Target: addiction module toxin RelE, from Alteromonadales.

Target sequence: MTEKLKNKHVGTHFTVEHCDKAIDSFEDALVSVSPHKKKKTVTNAIIQLIDRLANGKRMSKENFPQEGNLPQGKGKFNAFKKIPVRAYCWLSTKHPNTYFISHYTYKDKQKLDKRDIDKVHANWNSKEK

Starting minibinder sequence: GKMTWEEFKERLIEVADFESEDSKEFIESILDNMKGSKDIAESLLKLAELAIDIMIEDYGKPNEEKIEEVRNLIKESIEKLKQ

The two are predicted to dock like this:
């Protein structure tokens, strides 16, 4: 199996697009996923969640929870959640029908930390300002 | 007439009557992020398509009466939210 994350995924309802270095951060998060065969399972599951969102299928709060606040009262960001990997994303206001994936993280400890919030906010500022 | 975004959101959730809480919350989060959209008409037309598809996914089949109510609400809201 050679499935890889695409930088940009266009579905029937949304485009889901990675921010700069988000795919690099996915590779970094996968380093910690064990055993090695689980890396492919996690990758495939994330791709399926991205496809589901892009095609406007309902998303569960188990797989797509709301997380923290976006800057300037512009709503909340979500996560694509496939234990132990998480991807933080938000729905763009400047780019029509576009979700941006900020970054991926390996989540073996706390649910949401300040470093993740700060990264989302920095990427949000870069894409929405 | 006039309509606030919060009033529109409440009416849309009531009319669509999503069967699952996940569908309701997914649509609500999108509505919260659409507040203040510059192209209200285009945004609401696309939202209607999404909401209808999710209603069909929830019930497993189209409910023409509820779908028509959503379409009518969207048409009304485009004019009232421009104010």
């Amino acid at each position: 199996m050679t499935e890889k994350l695409k930088n940009k995924h266009v579905g029937t309802h949304f485009t889901v697009e990675h921010c700069d270095k988000a795919i690099d951060s996915f590779e970094d998060a996968l380093v910690s996923v064990s055993p090695h065969k689980k890396k492919k399972t996690v990758t495939n599951a994330i791709i399926q969640l991205i496809d589901r969102l892009a095609n406007g299928k309902r998303m569960s709060k188990e797989n797509f929870p709301q997380e923290g606040n976006l800057p300037q009262g512009k709503g909340k960001f979500n996560a694509f959640k496939k234990i132990p990997v998480r991807a933080y994303c938000w729905l763009s206001t400047k780019h029509p029908n576009t979700y941006f994936i900020s970054h991926y993280t390996y989540k073996d400890k706390q649910k949401l930390d300040k470093r993740d919030i700060d990264k989302v906010h920095a990427n949000w500022n870069s894409k929405e300002k | 007439g006039k309509m606030t975004w919060e009033e529109f959101k409440e009416r849309l959730i009531e009319v669509a009557d999503f069967e699952s809480e996940d569908s309701k919350e997914f649509i609500e989060s999108i509505l919260d992020n659409m507040k203040g959209s510059k192209d209200i008409a285009e945004s609401l037309l696309k939202l209607a398509e999404l909401a209808i598809d999710i209603m069909i996914e929830d019930y497993g089949k189209p409910n023409e009466e509820k779908i028509e109510e959503v379409r009518n609400l969207i048409k009304e809201s485009i004019e009232k939210l421009k104010q």

Every structure and binding outcome here is a prediction drawn from a modeled interface, not a measurement.

## Variant 1: K46I

Honestly, K46I looks like a step backward in predicted binding. On binder helix 3, lysine and isoleucine both rest against target N97, so the contacts do not explain the loss. The starting sequence remains the working design.

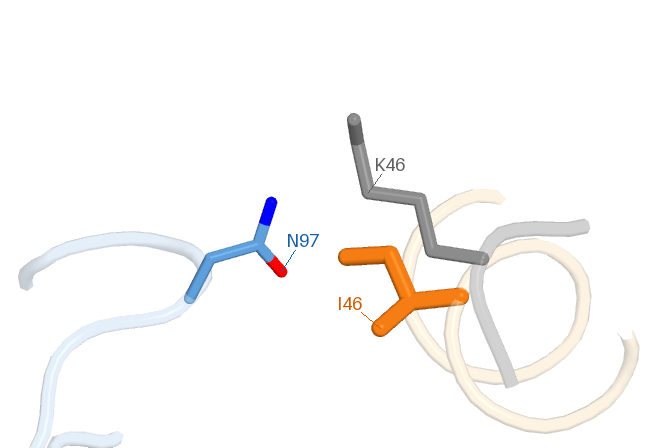
K46I beside target N97, with the old side chain gray, the new one orange and the target blue. Throughout, dashed lines are the polar contacts of just the one model drawn; the description keeps to bonds found in a majority of the models.

## Variant 2: F26L

Following F26L, the binder is predicted to bind far more weakly. F26, on helix 2, nestles among target L53, R58, M59 and F64, whereas the variant cannot be placed reliably. Leucine is hydrophobic too, but probably too small to fill the ring's space. F26 stays.

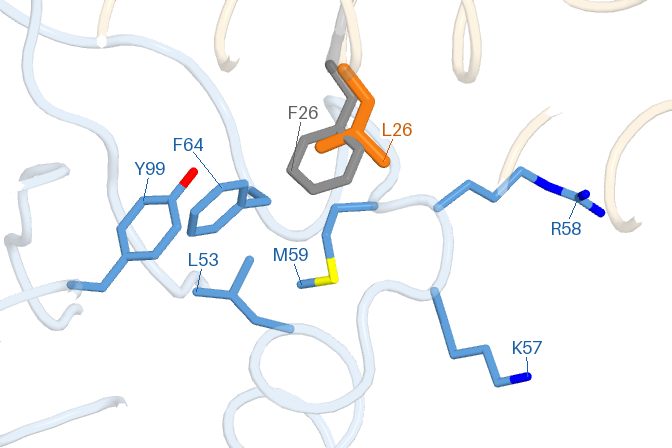
F26L overlaid on the earlier pose, among target L53, R58, M59 and F64.

## Variant 3: E25Q/L50P

Note: E25Q/L50P is expected to weaken the complex greatly. In the working design, E25 forms a salt bridge with target K61, and L50 lies against target H13, F14 and G56. The variant has no dependable binding geometry and is dropped. Proline may disrupt helix 3, though the two changes are not separated.

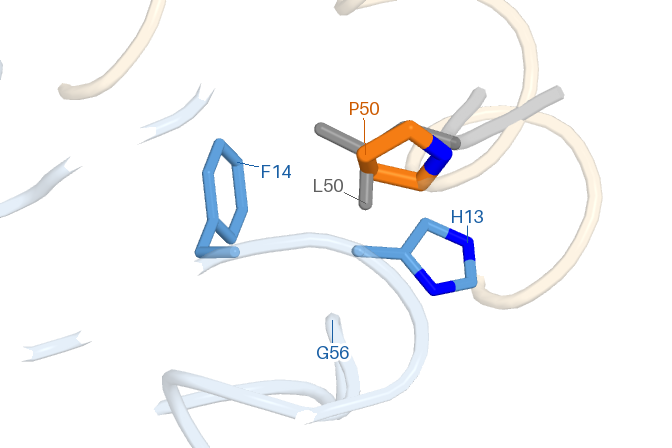
L50P with target H13, F14 and G56.

## Variant 4: E25M

Predicted binding strength for E25M seems level with the working design. On helix 2, the salt bridge to target K61 gives way to packing against the same lysine, suggesting that nonpolar contact can stand in for the charge pair. E25 is retained.

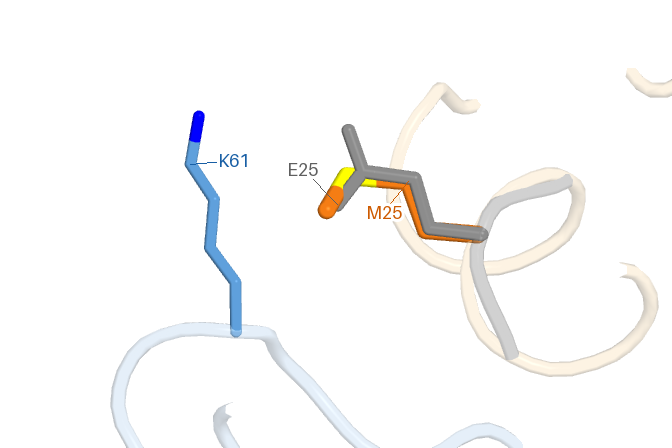
E25M beside target K61.

## Variant 5: S29Q

The S29Q mutant honestly looks like a wash in the model. Glutamine preserves this helix 2 position's contact with target Q66 and adds a hydrogen bond to target N78. That bond may only repay the cost of displacing water. The change is not kept.

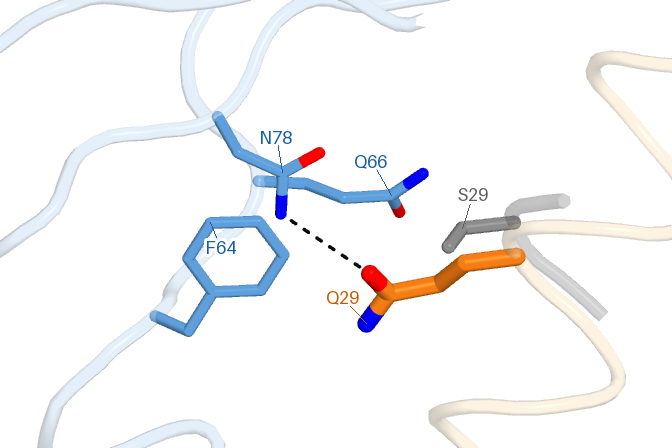
S29Q with target F64, Q66 and N78.

## Variant 6: F26Y

Following F26Y, modeled binding is far weaker. Phenylalanine's fit against target L53, R58, M59 and F64 gives way to an uncertain placement of the binder. Tyrosine adds only a hydroxyl, so the pocket probably lacks the room or a polar partner for it. F26 stays.

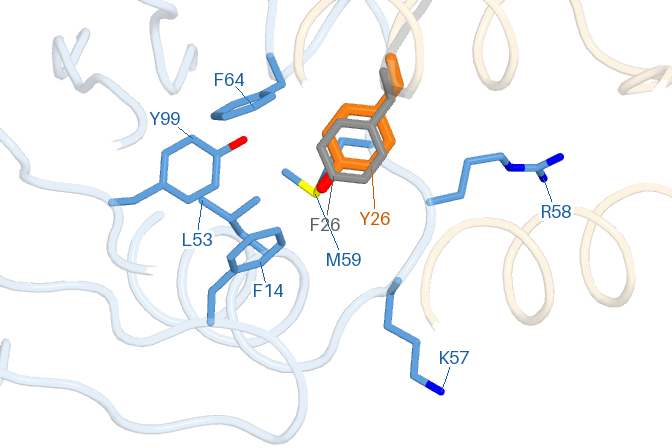
F26Y among target F14, L53, M59, F64 and Y99.

## Variant 7: E49S/E57R

Note: E49S/E57R, both on helix 3, is expected to weaken the complex. Position 49 only grazes target H13 either way. Binder E57 has salt bridges to target R52 and R58 and a hydrogen bond to the latter's backbone; arginine loses these and retains only packing on target K57. Binder E25 gains packing on target K61. Charge reversal beside a basic patch is the likelier cause, though not isolated. Neither change is kept.

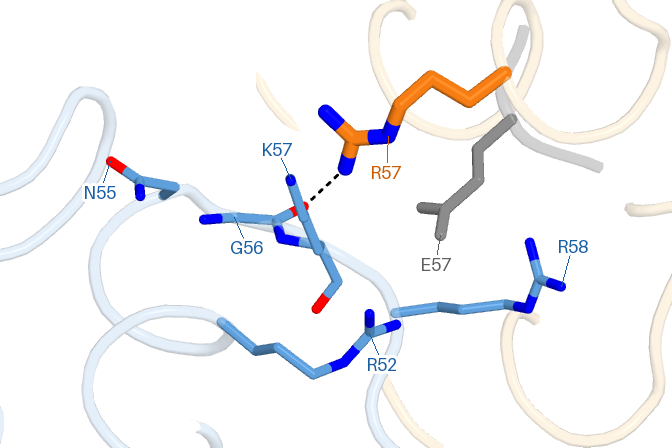
E57R with target R52, K57 and R58.

## Variant 8: E25Y

Computed binding strength for E25Y seems far higher than for the working design. In place of the salt bridge to target K61, tyrosine lies against target S60 and K61 and hydrogen-bonds to the backbone of F64 and Q66. Nearby, binder F26 gains contact with target G56 and K57, and binder S23 bonds to target R58, while binder E57 loses its backbone bond there.

Since methionine's packing brings no gain, the benefit plausibly comes from a broad ring that also delivers a hydroxyl to the backbone. E25Y joins the working design.

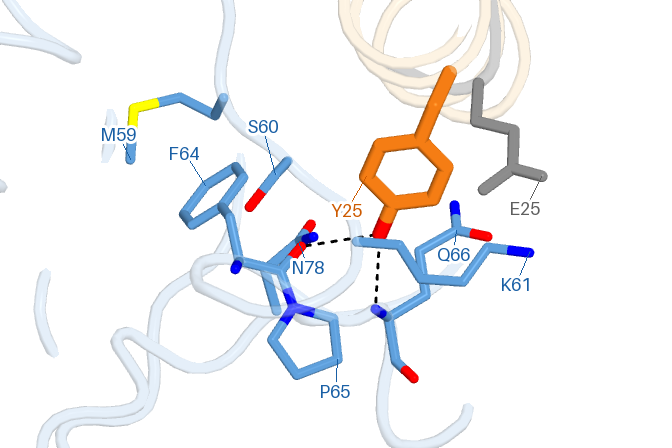
E25Y with target S60, K61, F64 and Q66.

## Variant 9: M34Y

Honestly, the prediction for M34Y looks like a step backward. M34, on helix 2, has no consistent target contact. Tyrosine reaches target L91, but the hydrogen bond from binder S23 to target R58 disappears. Whether that trade explains the loss is unclear. The working design is unchanged.

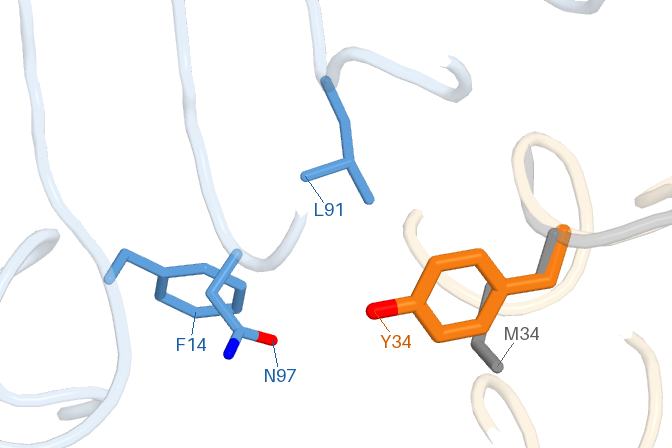
M34Y with target F14, L91 and N97.

## Variant 10: Y25E/S37M

Following Y25E/S37M, the binder is predicted to hold the target far more weakly, with no trustworthy placement. Loop residue S37 has no lasting target contact to lose, whereas Y25 bonds to the backbone of target F64 and Q66. Undoing E25Y probably does the damage, though S37M may contribute. Both are discarded.

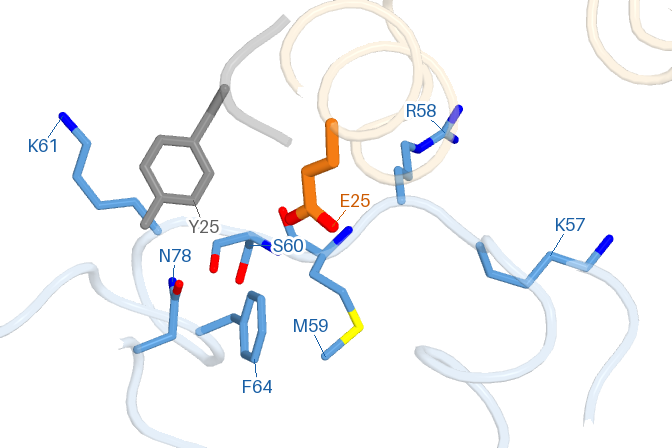
Y25E overlaid on the earlier pose, near target S60, K61 and F64.

## Variant 11: E49K

Note: E49K is expected to leave the complex about as stable as before. Either side chain only brushes target H13. Binder E57 regains its bond to the backbone of target R58, while binder F26 loses contact with target G56. Charge seems to matter little at this peripheral position, and E49 stays.

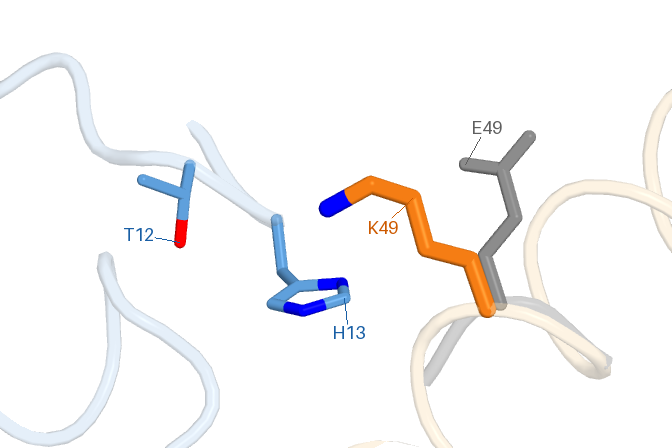
E49K beside target T12 and H13.

## Variant 12: F26H

Predicted binding strength for F26H seems far lower than for the working design. Histidine hydrogen-bonds to the backbone of target K57 and M59 but packs only against R58 and M59, losing L53 and F64 among others. Binder E57 also trades its salt bridge with target R58 for a backbone bond. Polar bonds apparently cannot replace hydrophobic burial here, so F26 stays.

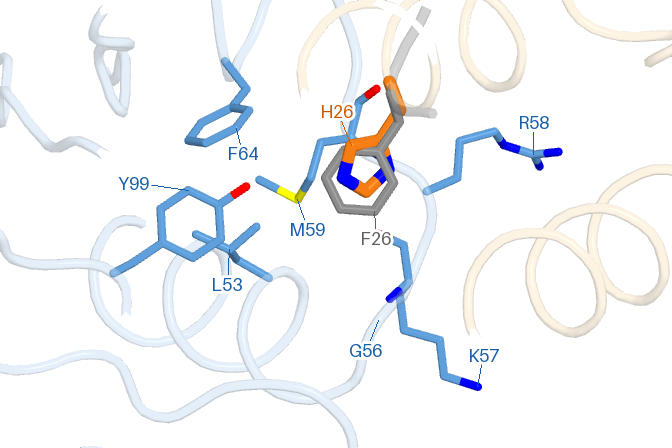
F26H among target L53, K57, R58, M59 and F64.

## Variant 13: N33I/L50N

Honestly, N33I/L50N looks like a large step backward in the model, which finds no convincing arrangement. N33, on helix 2, normally bonds to the backbone of target K76 and touches target L91. Isoleucine cannot make that side-chain bond, and L50N puts a polar group where leucine covers target H13 and F14. Either could be responsible; neither is kept.

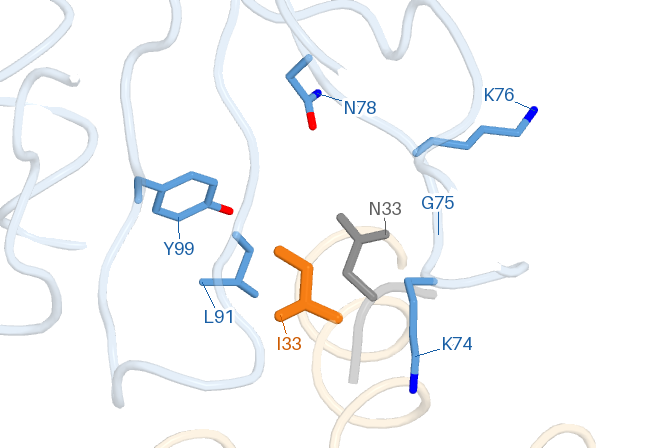
N33I overlaid on the earlier pose, near target K76, N78 and L91.

## Variant 14: G36Y

Following G36Y, the binder is predicted to bind more strongly. Glycine makes no steady contact from this spot on helix 2, while tyrosine lies along target K74 and G75 and bonds to the backbone of G73. Binder K38 gains a backbone-to-backbone bond with target T93, and binder S23 loses its bond to target R58. Covering another target loop probably accounts for the gain. G36Y is carried forward.

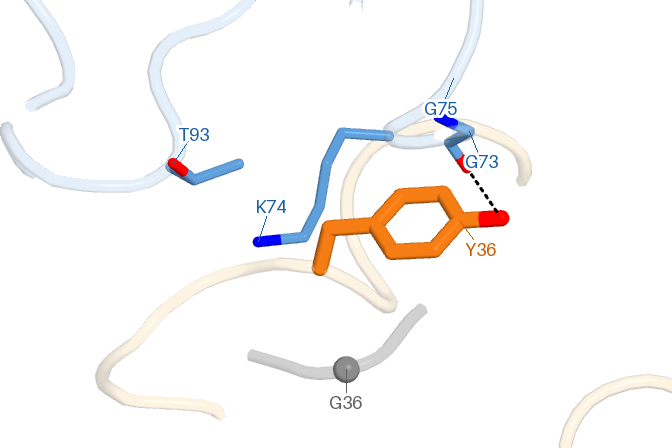
G36Y with target G73, K74, G75 and T93.

## Variant 15: M34Y/S77A

Note: M34Y/S77A is expected to strengthen the complex. Where M34 only skims target L91, tyrosine presses against L91 and P96 and bonds to the P96 backbone. Position 77, on helix 4, has no steady target contact either way. Binder I30 and K38 gain packing on target L91 and T93, respectively. Binder S29 and E57 lose packing on target Q66 and R58, and Y36 loses its bond to target G73.

M34Y alone is unfavorable in variant 9, so the gain may reflect the neighboring Y36, alanine's preference for helices, or both. Both changes enter the working design.

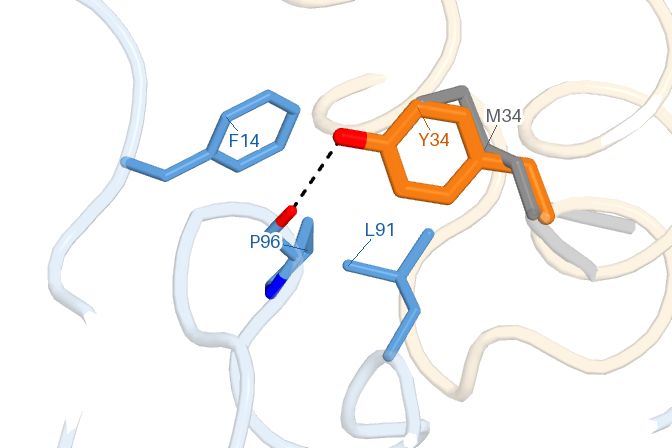
M34Y with target F14, L91 and P96.

## Variant 16: N33V/D58R

Modeled binding strength for N33V/D58R seems far lower than for the working design, and the binder's position becomes uncertain. Valine cannot reproduce the bond from N33 to the backbone of target K76. On helix 3, binder D58 pairs with target R58, which an arginine would probably repel. The effects cannot be separated, and both changes are dropped.

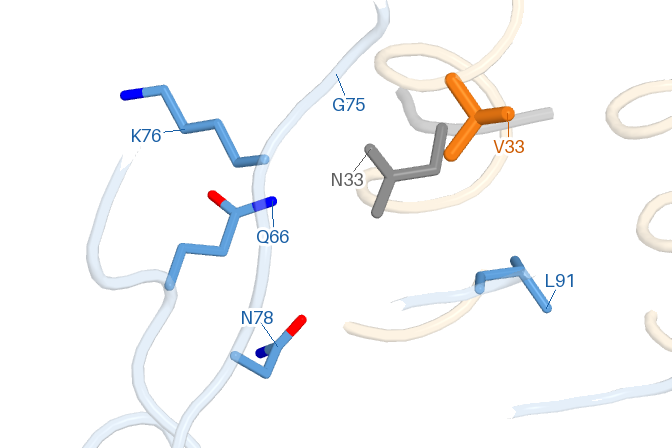
N33V overlaid on the earlier pose, near target K76, N78 and L91.

## Variant 17: Y25R/Y34D

Honestly, Y25R/Y34D looks like a major setback for predicted binding, with no reliable complex to inspect. It removes the ring lying on target S60 and K61 and the one on target L91 and P96. Arginine near a lysine and aspartate on a nonpolar patch could each be costly. Neither is kept.

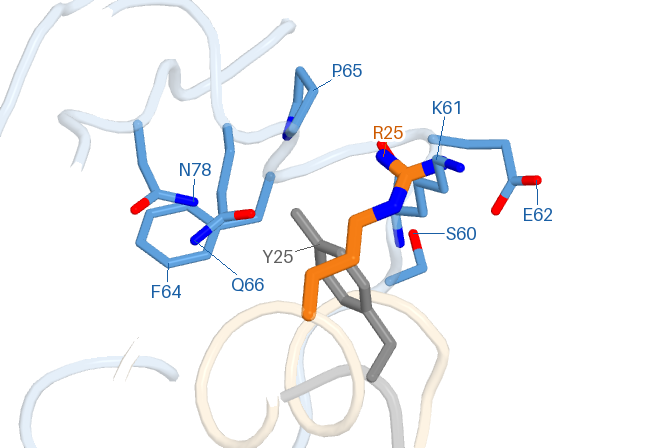
Y25R overlaid on the earlier pose, near target S60, K61, F64 and Q66.

## What the predictions favor

The best design carries E25Y/M34Y/G36Y/S77A and is predicted to bind far more strongly than the start.

Final sequence: GKMTWEEFKERLIEVADFESEDSKYFIESILDNYKYSKDIAESLLKLAELAIDIMIEDYGKPNEEKIEEVRNLIKEAIEKLKQ

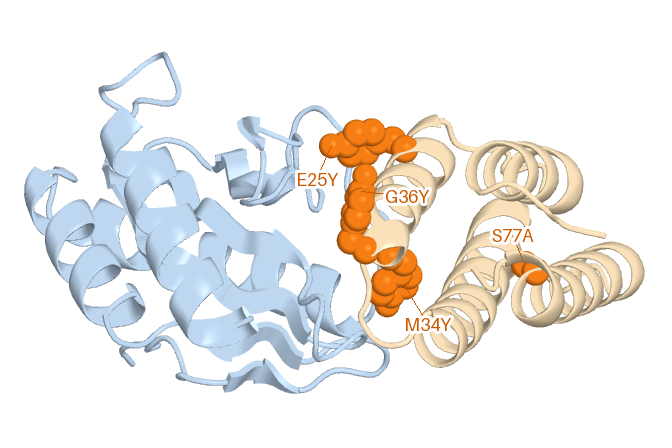
The final complex, with the target pale blue, the binder pale orange and the side chains changed by E25Y/M34Y/G36Y/S77A as orange spheres.

The predictions favor an interface built around binder helix 2. Phenylalanine at 26 fits among target L53, M59 and F64, where leucine, tyrosine and histidine all fare far worse. Tyrosine at 25 combines packing with bonds to the target backbone, and tyrosine at 36 extends coverage to target K74 and G75. Tyrosine at 34 is favored only in the company of Y36 and A77.

Paired changes suggest, less firmly, keeping a hydrogen-bonding asparagine at binder position 33, a hydrophobic leucine at 50, and acidic residues at 57 and 58 near the target's arginines. The substitutions tried alone at 29 and 49 make little difference. The predictions argue against replacing F26 or Y25, against isoleucine at 46, and probably against proline in helix 3 or positive charge facing target R52 and R58.